The binder covers a largely hydrophobic helical surface on its target, the zinc finger CGNR domain-containing protein from Actinomycetes, along with neighbouring loops and the target's N-terminal stretch. It is a 70-residue minibinder whose second helix supplies most of the starting interface. Nothing here is measured experimentally: structures and binding effects alike are computational predictions.

Target sequence: MHLNPYGEYAVLLAASLAGDWPDDRAGIMARTREVGMTMDFPTAPDDHPRTREVIDDWLAVVDASDPRERARLFNEQMAAAAAYPRLTDHDGEGWHLHYRDEVQPLPDVLRAVISVGTALHLTTRGMHRLHRCAAADIPTNPCSAVVVDITRNGRQQYCSVRCANRAAVRRHRARAAHQRRPA

Starting binder sequence: SSLGFMTAEEGREAADELLEAAREAKREGQPFSIIILNLLFLRIILPYMPKEAREYVREKLDETEEVINS

Predicted complex (target, then binder):
């Protein structure tokens, strides 16, 4: 049973925005429509830079090397998105939640969708399935793309065949240089 | 990979599948953690779904919460 293909689409949207950052708000809106979100957002003058902040915060989660730090950053993003209700025990101590069904500004919705969608992807498919392209290690032209690994085996290292090929060429050249060492 | 597209029919189907999954989890004594995350996701996108699906989906999400809390 596949409960949430849409969580994967939210993560793919985040990777798309990160890898090819739109010039303006209209470009962001086009990307959200590509995932099937028919949206009418109130326009705010800071929608474009505030959405960039959402993506940058998401990239910090992607780039965290320590699993506990990654989880902490991730929980901070979900808490920042907590304009939406959560289930809690009746009369349990702690937080009372507000349920909101009003339309929210674009950056707030994307923070919520991307945060929850990333949580679904990682908890259902594996924490290792979100990382930078391995071609990021090519110093002359490092790739900045994020791999969202939806493959069956969960071993995708490169964002594209092009980057896989660039890395193979680099490894070949490194072997040739090593073979020329004296002694 | 391809970006998904959510029609009114897909929204209604997602809500139906979630409710059925919640009922199955309750019958089997399984945790609701994945169901709660899916519920939250659908709640977030509900105002942005096609208008003809919104009332149906909302009602199904309400029923799903009732199953979880029962």
């Amino acid at each position: 049973m596949h409960l949430n293909p849409y969580g994967e689409y939210a993560v793919l949207l985040a990777a798309s925005l990160a890898g090819d950052w739109p010039d303006d708000r209209a470009g962001i809106m086009a990307r959200t429509r590509e995932v099937g979100m028919t949206m009418d957002f109130p326009t705010a003058p800071d929608d474009h830079p505030r959405t960039r902040e959402v993506i940058d915060d998401w990239l910090a989660v992607v780039d965290a090397s320590d699993p506990r730090e990654r989880a902490r950053l991730f929980n901070e993003q979900m808490a920042a998105a907590a304009a939406y209700p959560r289930l809690t025990d009746h009369d349990g101590e702690g937080w009372h939640l507000h349920y909101r069904d009003e339309v929210q500004p674009l950056p707030d919705v994307l923070r919520a969708v991307i945060s929850v969608g990333t949580a679904l992807h990682l908890t259902t498919r594996g924490m290792h399935r979100l990382h930078r392209c391995a071609a990021a290690d090519i110093p002359t032209n490092p790739c900045s793309a994020v791999v969202v690994d939806i493959t069956r085996n969960g071993r995708q290292q490169y964002c594209s065949v092009r980057c896989a090929n660039r890395a193979a060429v680099r490894r070949h050249r490194a072997r040739a240089a090593h073979q020329r060492r004296p002694a | 990979s391809s970006l998904g597209f959510m029609t009114a029919e897909e929204g209604r189907e997602a809500a139906d599948e979630l409710l059925e999954a919640a009922r199955e989890a309750k019958r089997e004594g399984q945790p609701f953690s994945i169901i709660i995350l899916n519920l939250l996701f659908l709640r977030i996108i509900l105002p942005y779904m096609p208008k003809e699906a919104r009332e149906y989906v909302r009602e199904k999400l309400d029923e799903t919460e009732e199953v979880i809390n029962s």

Every swap is in the binder, and each variant is built on and compared with the running best, initially the starting design.

Q: How should the E10Q variant rank against the running best in binding the target?

A: About level, by prediction, so it is not kept. In helix 1, glutamate only grazes target Y6, whereas the uncharged glutamine rests against that ring. The binder shifts, with its F5 gaining target Y6 and M37 while its L3 and F41 give up contacts, so gains and losses may cancel.

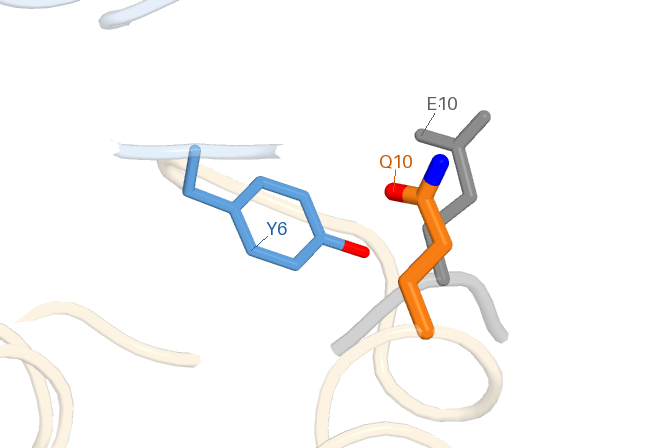
E10Q beside target Y6, with the old side chain in gray, the new one in orange and target residues in blue. The close-ups each come from a single predicted structure, whose polar contacts are dashed; only those that persist from model to model count as bonds in the text.

Q: Could N38Q weaken the interaction with the target?

A: Unlikely; predicted binding stays similar, and the running best stands. Lengthening this helix 2 amide by one carbon moves its contact from target L3 to target L120. Binder F5 and P47 find new partners as binder L3 leaves target E34 and V35, which looks like an even exchange.

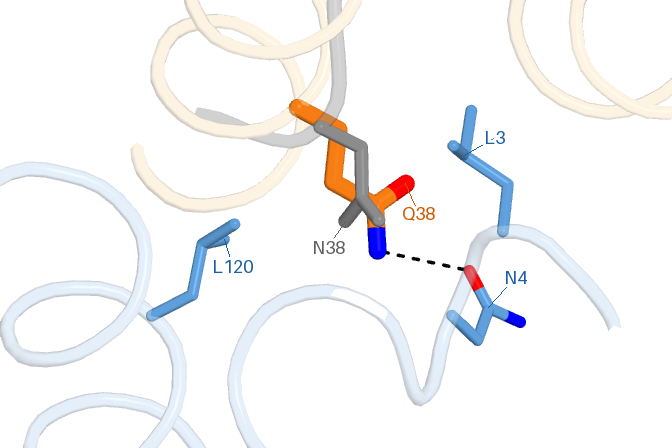
N38Q with target L3, N4 and L120.

Q: Would E17D + A21Q likely compromise the binder's hold on the target?

A: The computed hold stays about the same, and the pair is set aside. Both sites lie in helix 1. Glutamate 17 brushes target H2 and L3, and the shorter aspartate only the latter. Glutamine 21 meets target M1 and L3 just as alanine does, so its extra length brings no new partner.

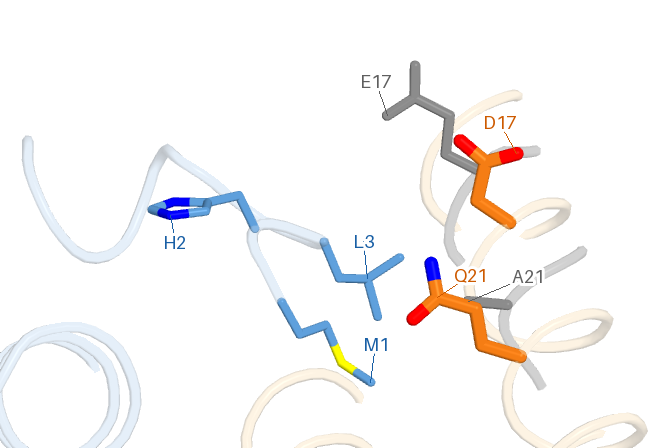
E17D + A21Q with target M1, H2 and L3.

Q: What would you expect E17L to do to the strength of binding, if anything?

A: Probably nothing; it is predicted to match the running best, which stays. Leucine offers a hydrophobic surface in place of a charge, but it only skims target L3 and loses the faint contact with target H2. It seems to bury too little to help.

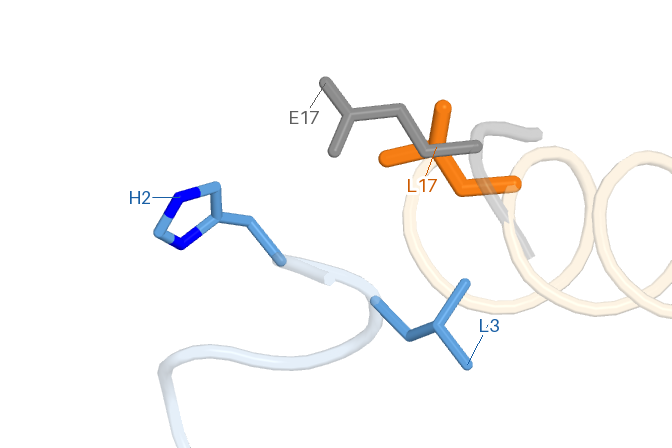
E17L with target H2 and L3.

Q: Should L3G be considered a gain-of-binding variant?

A: No, it is modelled as neutral and is not adopted here. In the binder's N-terminal loop, leucine lies against target L12, E34 and V35, while glycine has no lasting contact. Either that patch contributes little, or new contacts in the shifted pose compensate: binder F5 with target M37, and binder P47 with target D101.

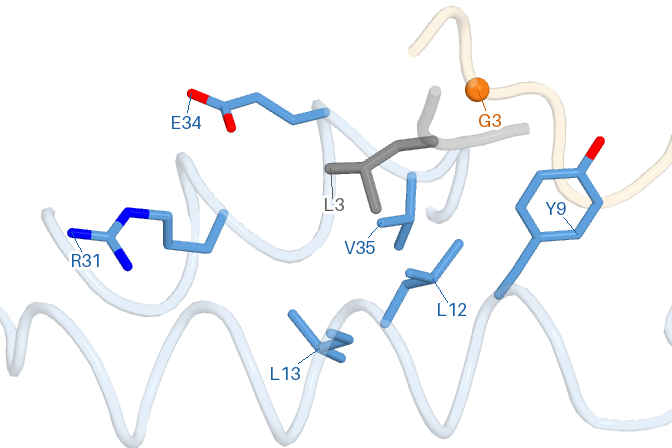
L3G with target Y9, L12, L13, R31, E34 and V35.

Q: Would I35M + L37D disrupt binding to the target?

A: Yes, predicted binding is weaker, and the pair is dropped. In helix 2, I35 hardly reaches target L3, while L37 sits against target L120. The variant cannot be placed reliably, so its contacts are unknown. A carboxylate facing a hydrophobic surface is a plausible cause, since burying charge is costly, but neither swap is tested alone.

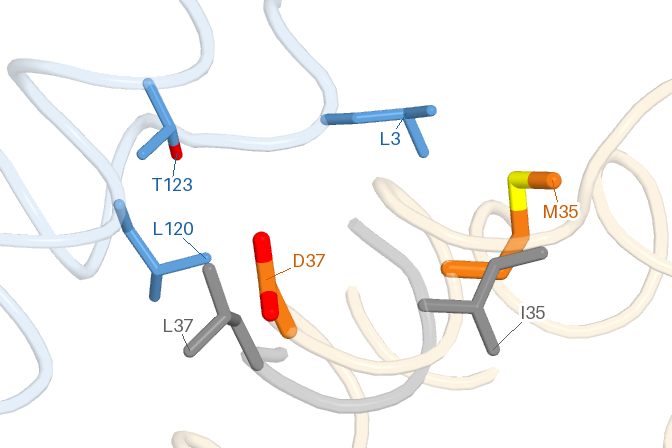
I35M + L37D with target L3, L120 and T123.

Q: Where should D16S rank against the running best?

A: Above it in predicted binding, so it becomes the running best. Neither aspartate nor serine at this helix 1 site keeps a contact with the target, so local contacts do not explain the gain. The binder does settle differently: its F5 reaches target M37 and M39, and its N38 hydrogen-bonds to the backbone of target N4, while some other contacts lapse. The benefit may be indirect.

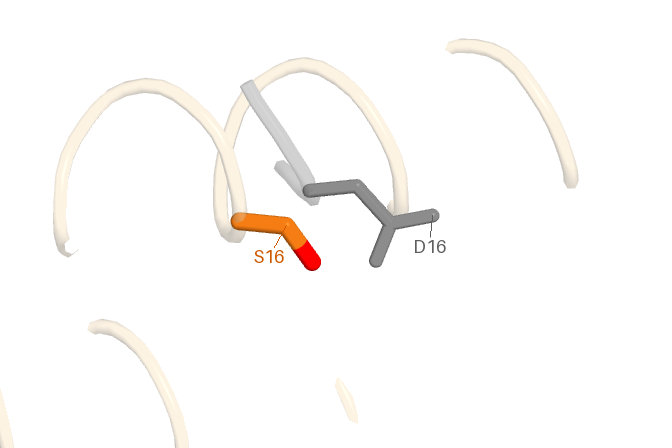
D16S, with no target residue near enough to be drawn.

Q: Could L40W weaken the interaction?

A: Yes, it is predicted to, so leucine stays. L40 in helix 2 nestles against target P85, L97 and V116. With tryptophan, no dependable bound arrangement emerges. Its large, rigid rings may not fit the space that leucine occupies, even though both side chains are hydrophobic.

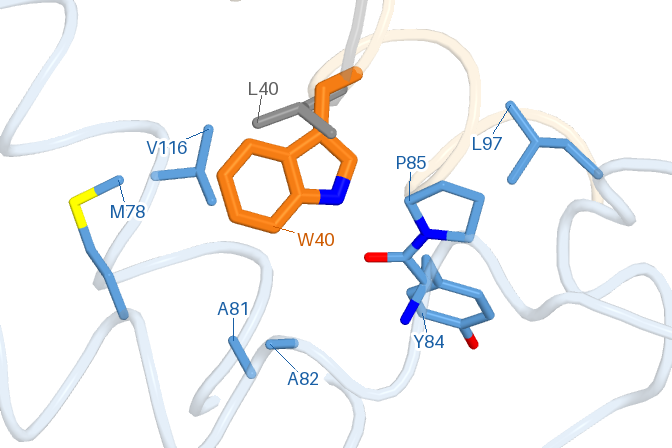
L40W with target M78, A81, A82, Y84, P85, L97 and V116.

Q: Would F5I likely compromise the binder's hold?

A: Unlikely; the modelled hold is much the same, and phenylalanine remains. In the N-terminal loop, F5 touches target Y6, Y9, G36, M37 and M39. Isoleucine gives up that packing, but its backbone hydrogen-bonds to target Y6. An aromatic ring here appears dispensable in this pose, perhaps because a loop can adjust.

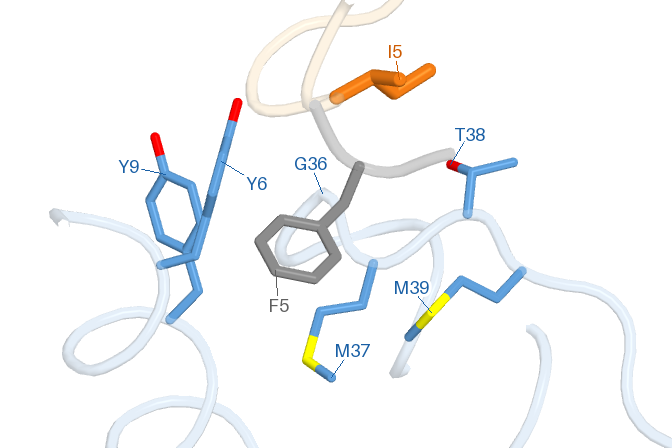
F5I with target Y6, Y9, G36, M37, T38 and M39.

Q: What, if anything, would you expect L37V to do to binding strength?

A: Weaken it greatly, according to the prediction, so it is rejected. Leucine reaches from helix 2 to target A119 and L120, and the valine variant has no trustworthy placement. Valine is shorter and branches near the backbone, so it may fall short of the target and suit the helix less well. Together with the variant containing L37D, this suggests a need for both reach and hydrophobicity.

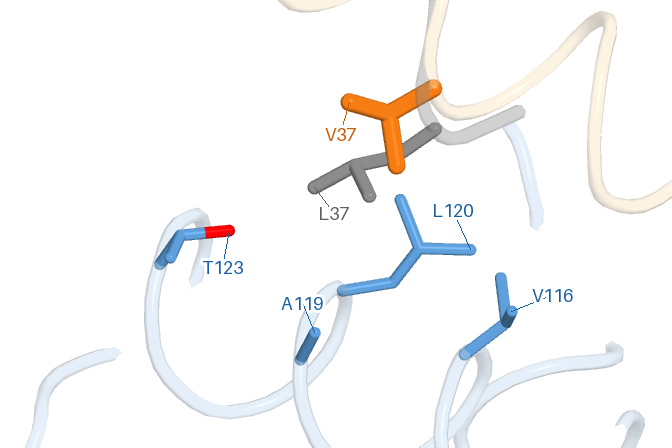
L37V with target V116, A119, L120 and T123.

Q: Should R43W + I44F count as a gain-of-binding variant?

A: No, it shows a large computed loss and is discarded. In helix 2, R43 leans on target Y99, and I44 fits against target A112 and V113. The variant's position on the target is uncertain. Adjacent aromatic side chains may crowd this surface, though the blame cannot be assigned to either swap.

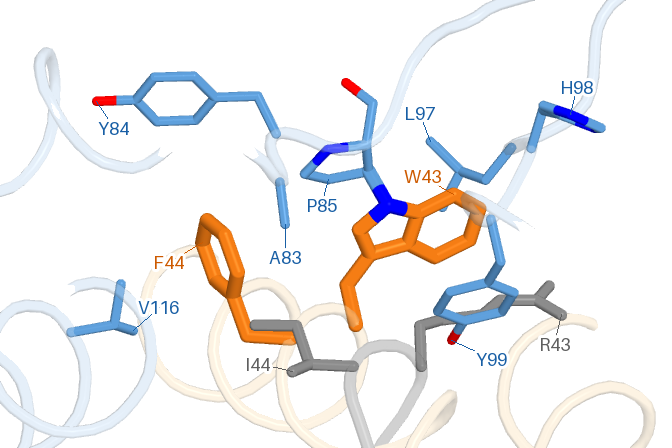
R43W + I44F with target A83, Y84, P85, L97, H98, Y99 and V116.

Q: Would R43K + I44W disrupt binding?

A: Yes, binding is expected to weaken, and the running best is unchanged. Again no reliable pose shows what becomes of the contacts with target Y99, A112 and V113. Lysine preserves the positive charge, while tryptophan adds considerable bulk. Both variants with an aromatic residue at binder position 44 lose ground, hinting at limited room, but both also remove the arginine.

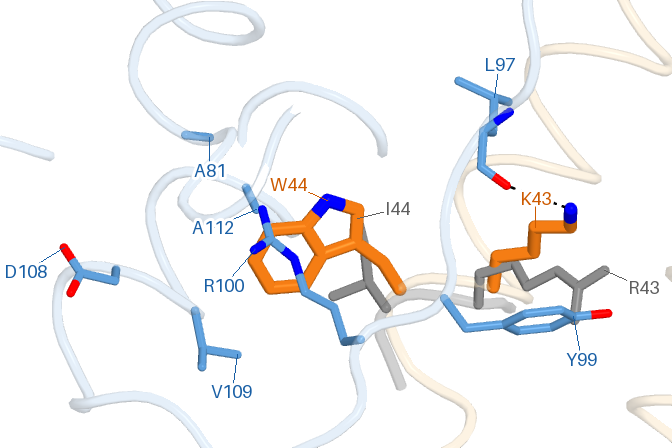
R43K + I44W with target A81, L97, Y99, R100, D108, V109 and A112.

Q: How should A21L + F41Y rank against the running best?

A: Below it in predicted binding, so neither swap is kept. Leucine 21 in helix 1 touches target L3, as alanine does. In helix 2, F41 contacts target Y6, G7, V113 and V116. Tyrosine hydrogen-bonds to the backbone of target Y6 and trades target V113 for G117 and L120, while binder E65 loses its hydrogen bond to target Y99. Burying a hydroxyl may cost more than the new bond repays, although A21L could also contribute.

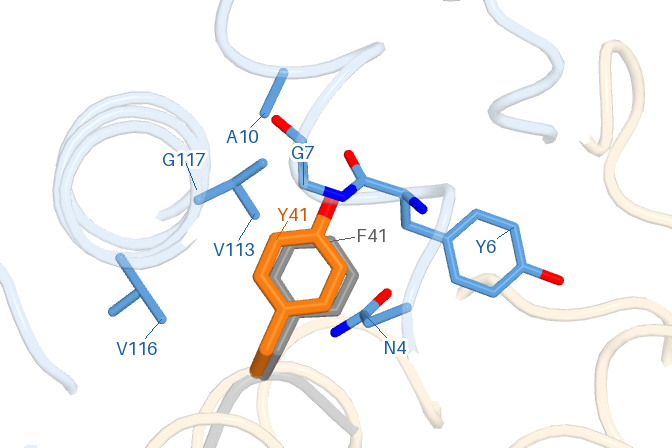
F41Y with target N4, Y6, G7, A10, V113, V116 and G117.

Q: Could L3G + F41M weaken the interaction with the target?

A: Unlikely; it is predicted to strengthen it, and both swaps join D16S in the running best. Binder L3 has a backbone hydrogen bond to target T38, which glycine merely grazes. Methionine 41 retains target Y6, V113 and V116 but not G7, and binder L40 leaves target P85. Flexible and nonpolar, methionine may fit this patch better than either aromatic ring. The earlier neutral result for L3G points toward F41M, but it comes from a different background, so the credit stays with the pair.

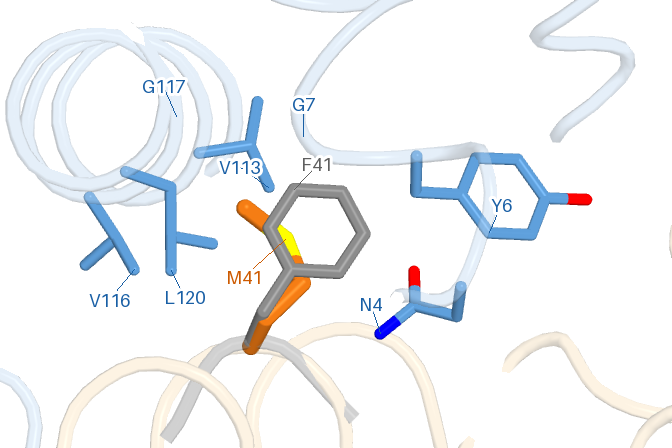
F41M with target N4, Y6, G7, V113, V116, G117 and L120.

Q: Would I34V likely compromise the binder's hold on the target?

A: Unlikely; the computed hold tightens greatly, making this the running best. Both isoleucine and the slightly smaller valine meet target T124 from helix 2, so that contact alone does not explain the gain. The pose shifts: binder F5 leaves target Y6 for target D40 and F41, forming a backbone-to-backbone hydrogen bond with D40, while binder P47 and Y48 lose target E102 and F41, respectively. Trimming a methyl group may let the whole binder seat more favorably.

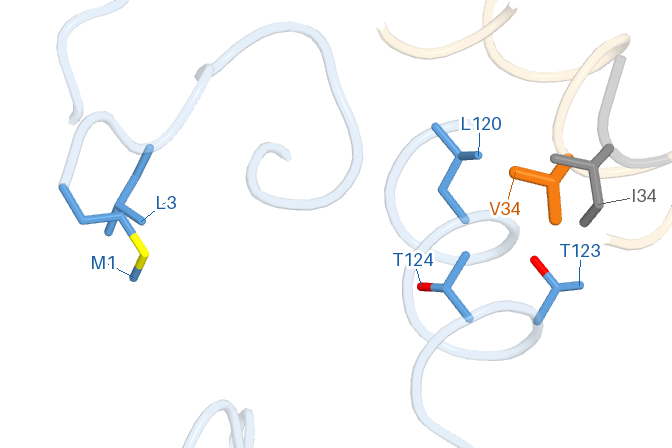
I34V with target M1, L3, L120, T123 and T124.

The overall best design carries L3G + D16S + I34V + F41M. Its predicted binding is far better than that of the start, and its interface is modelled with confidence.

Final binder sequence: SSGGFMTAEEGREAASELLEAAREAKREGQPFSVIILNLLMLRIILPYMPKEAREYVREKLDETEEVINS

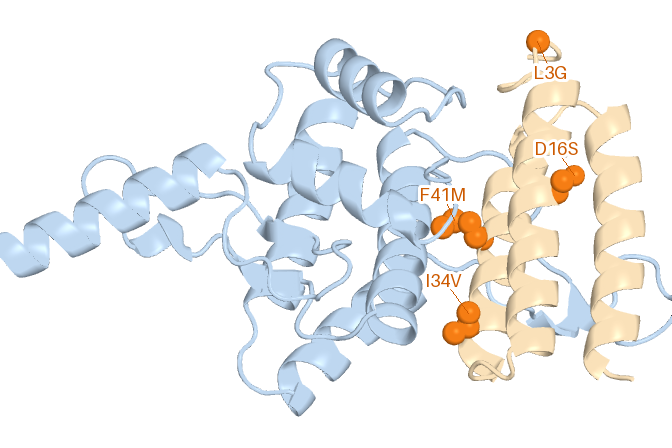
The whole final complex, with the target in pale blue, the binder in pale orange and side chains that differ from the start as orange spheres.

For this target, the predictions favor a binder helix with well-sized aliphatic side chains along the target surface from A112 to T124. That means valine at binder position 34 against target T124, leucine at 37 against target V116, A119 and L120, leucine at 40 against target V116, methionine at 41 between target Y6, G7, V113 and V116, and isoleucine at 44 against target A112 and V116. Binder R43 rests on target Y99. Binder Y48, never varied, contacts target M39, V103 and V109 and hydrogen-bonds to the backbone of target Q104.

Around this core, binder F5 lies along target D40 to P42, and binder E17 hydrogen-bonds to target H2 and N4, though both positions tolerate swaps in earlier poses. Serine at binder position 16 is favored without a lasting target contact, and position 3 needs no side chain.

The predictions argue against shortening binder L37 or enlarging L40 to tryptophan. Less certainly, because the evidence comes from paired swaps, they also disfavor a charge at 37, tyrosine at 41 and aromatic bulk at 43 and 44.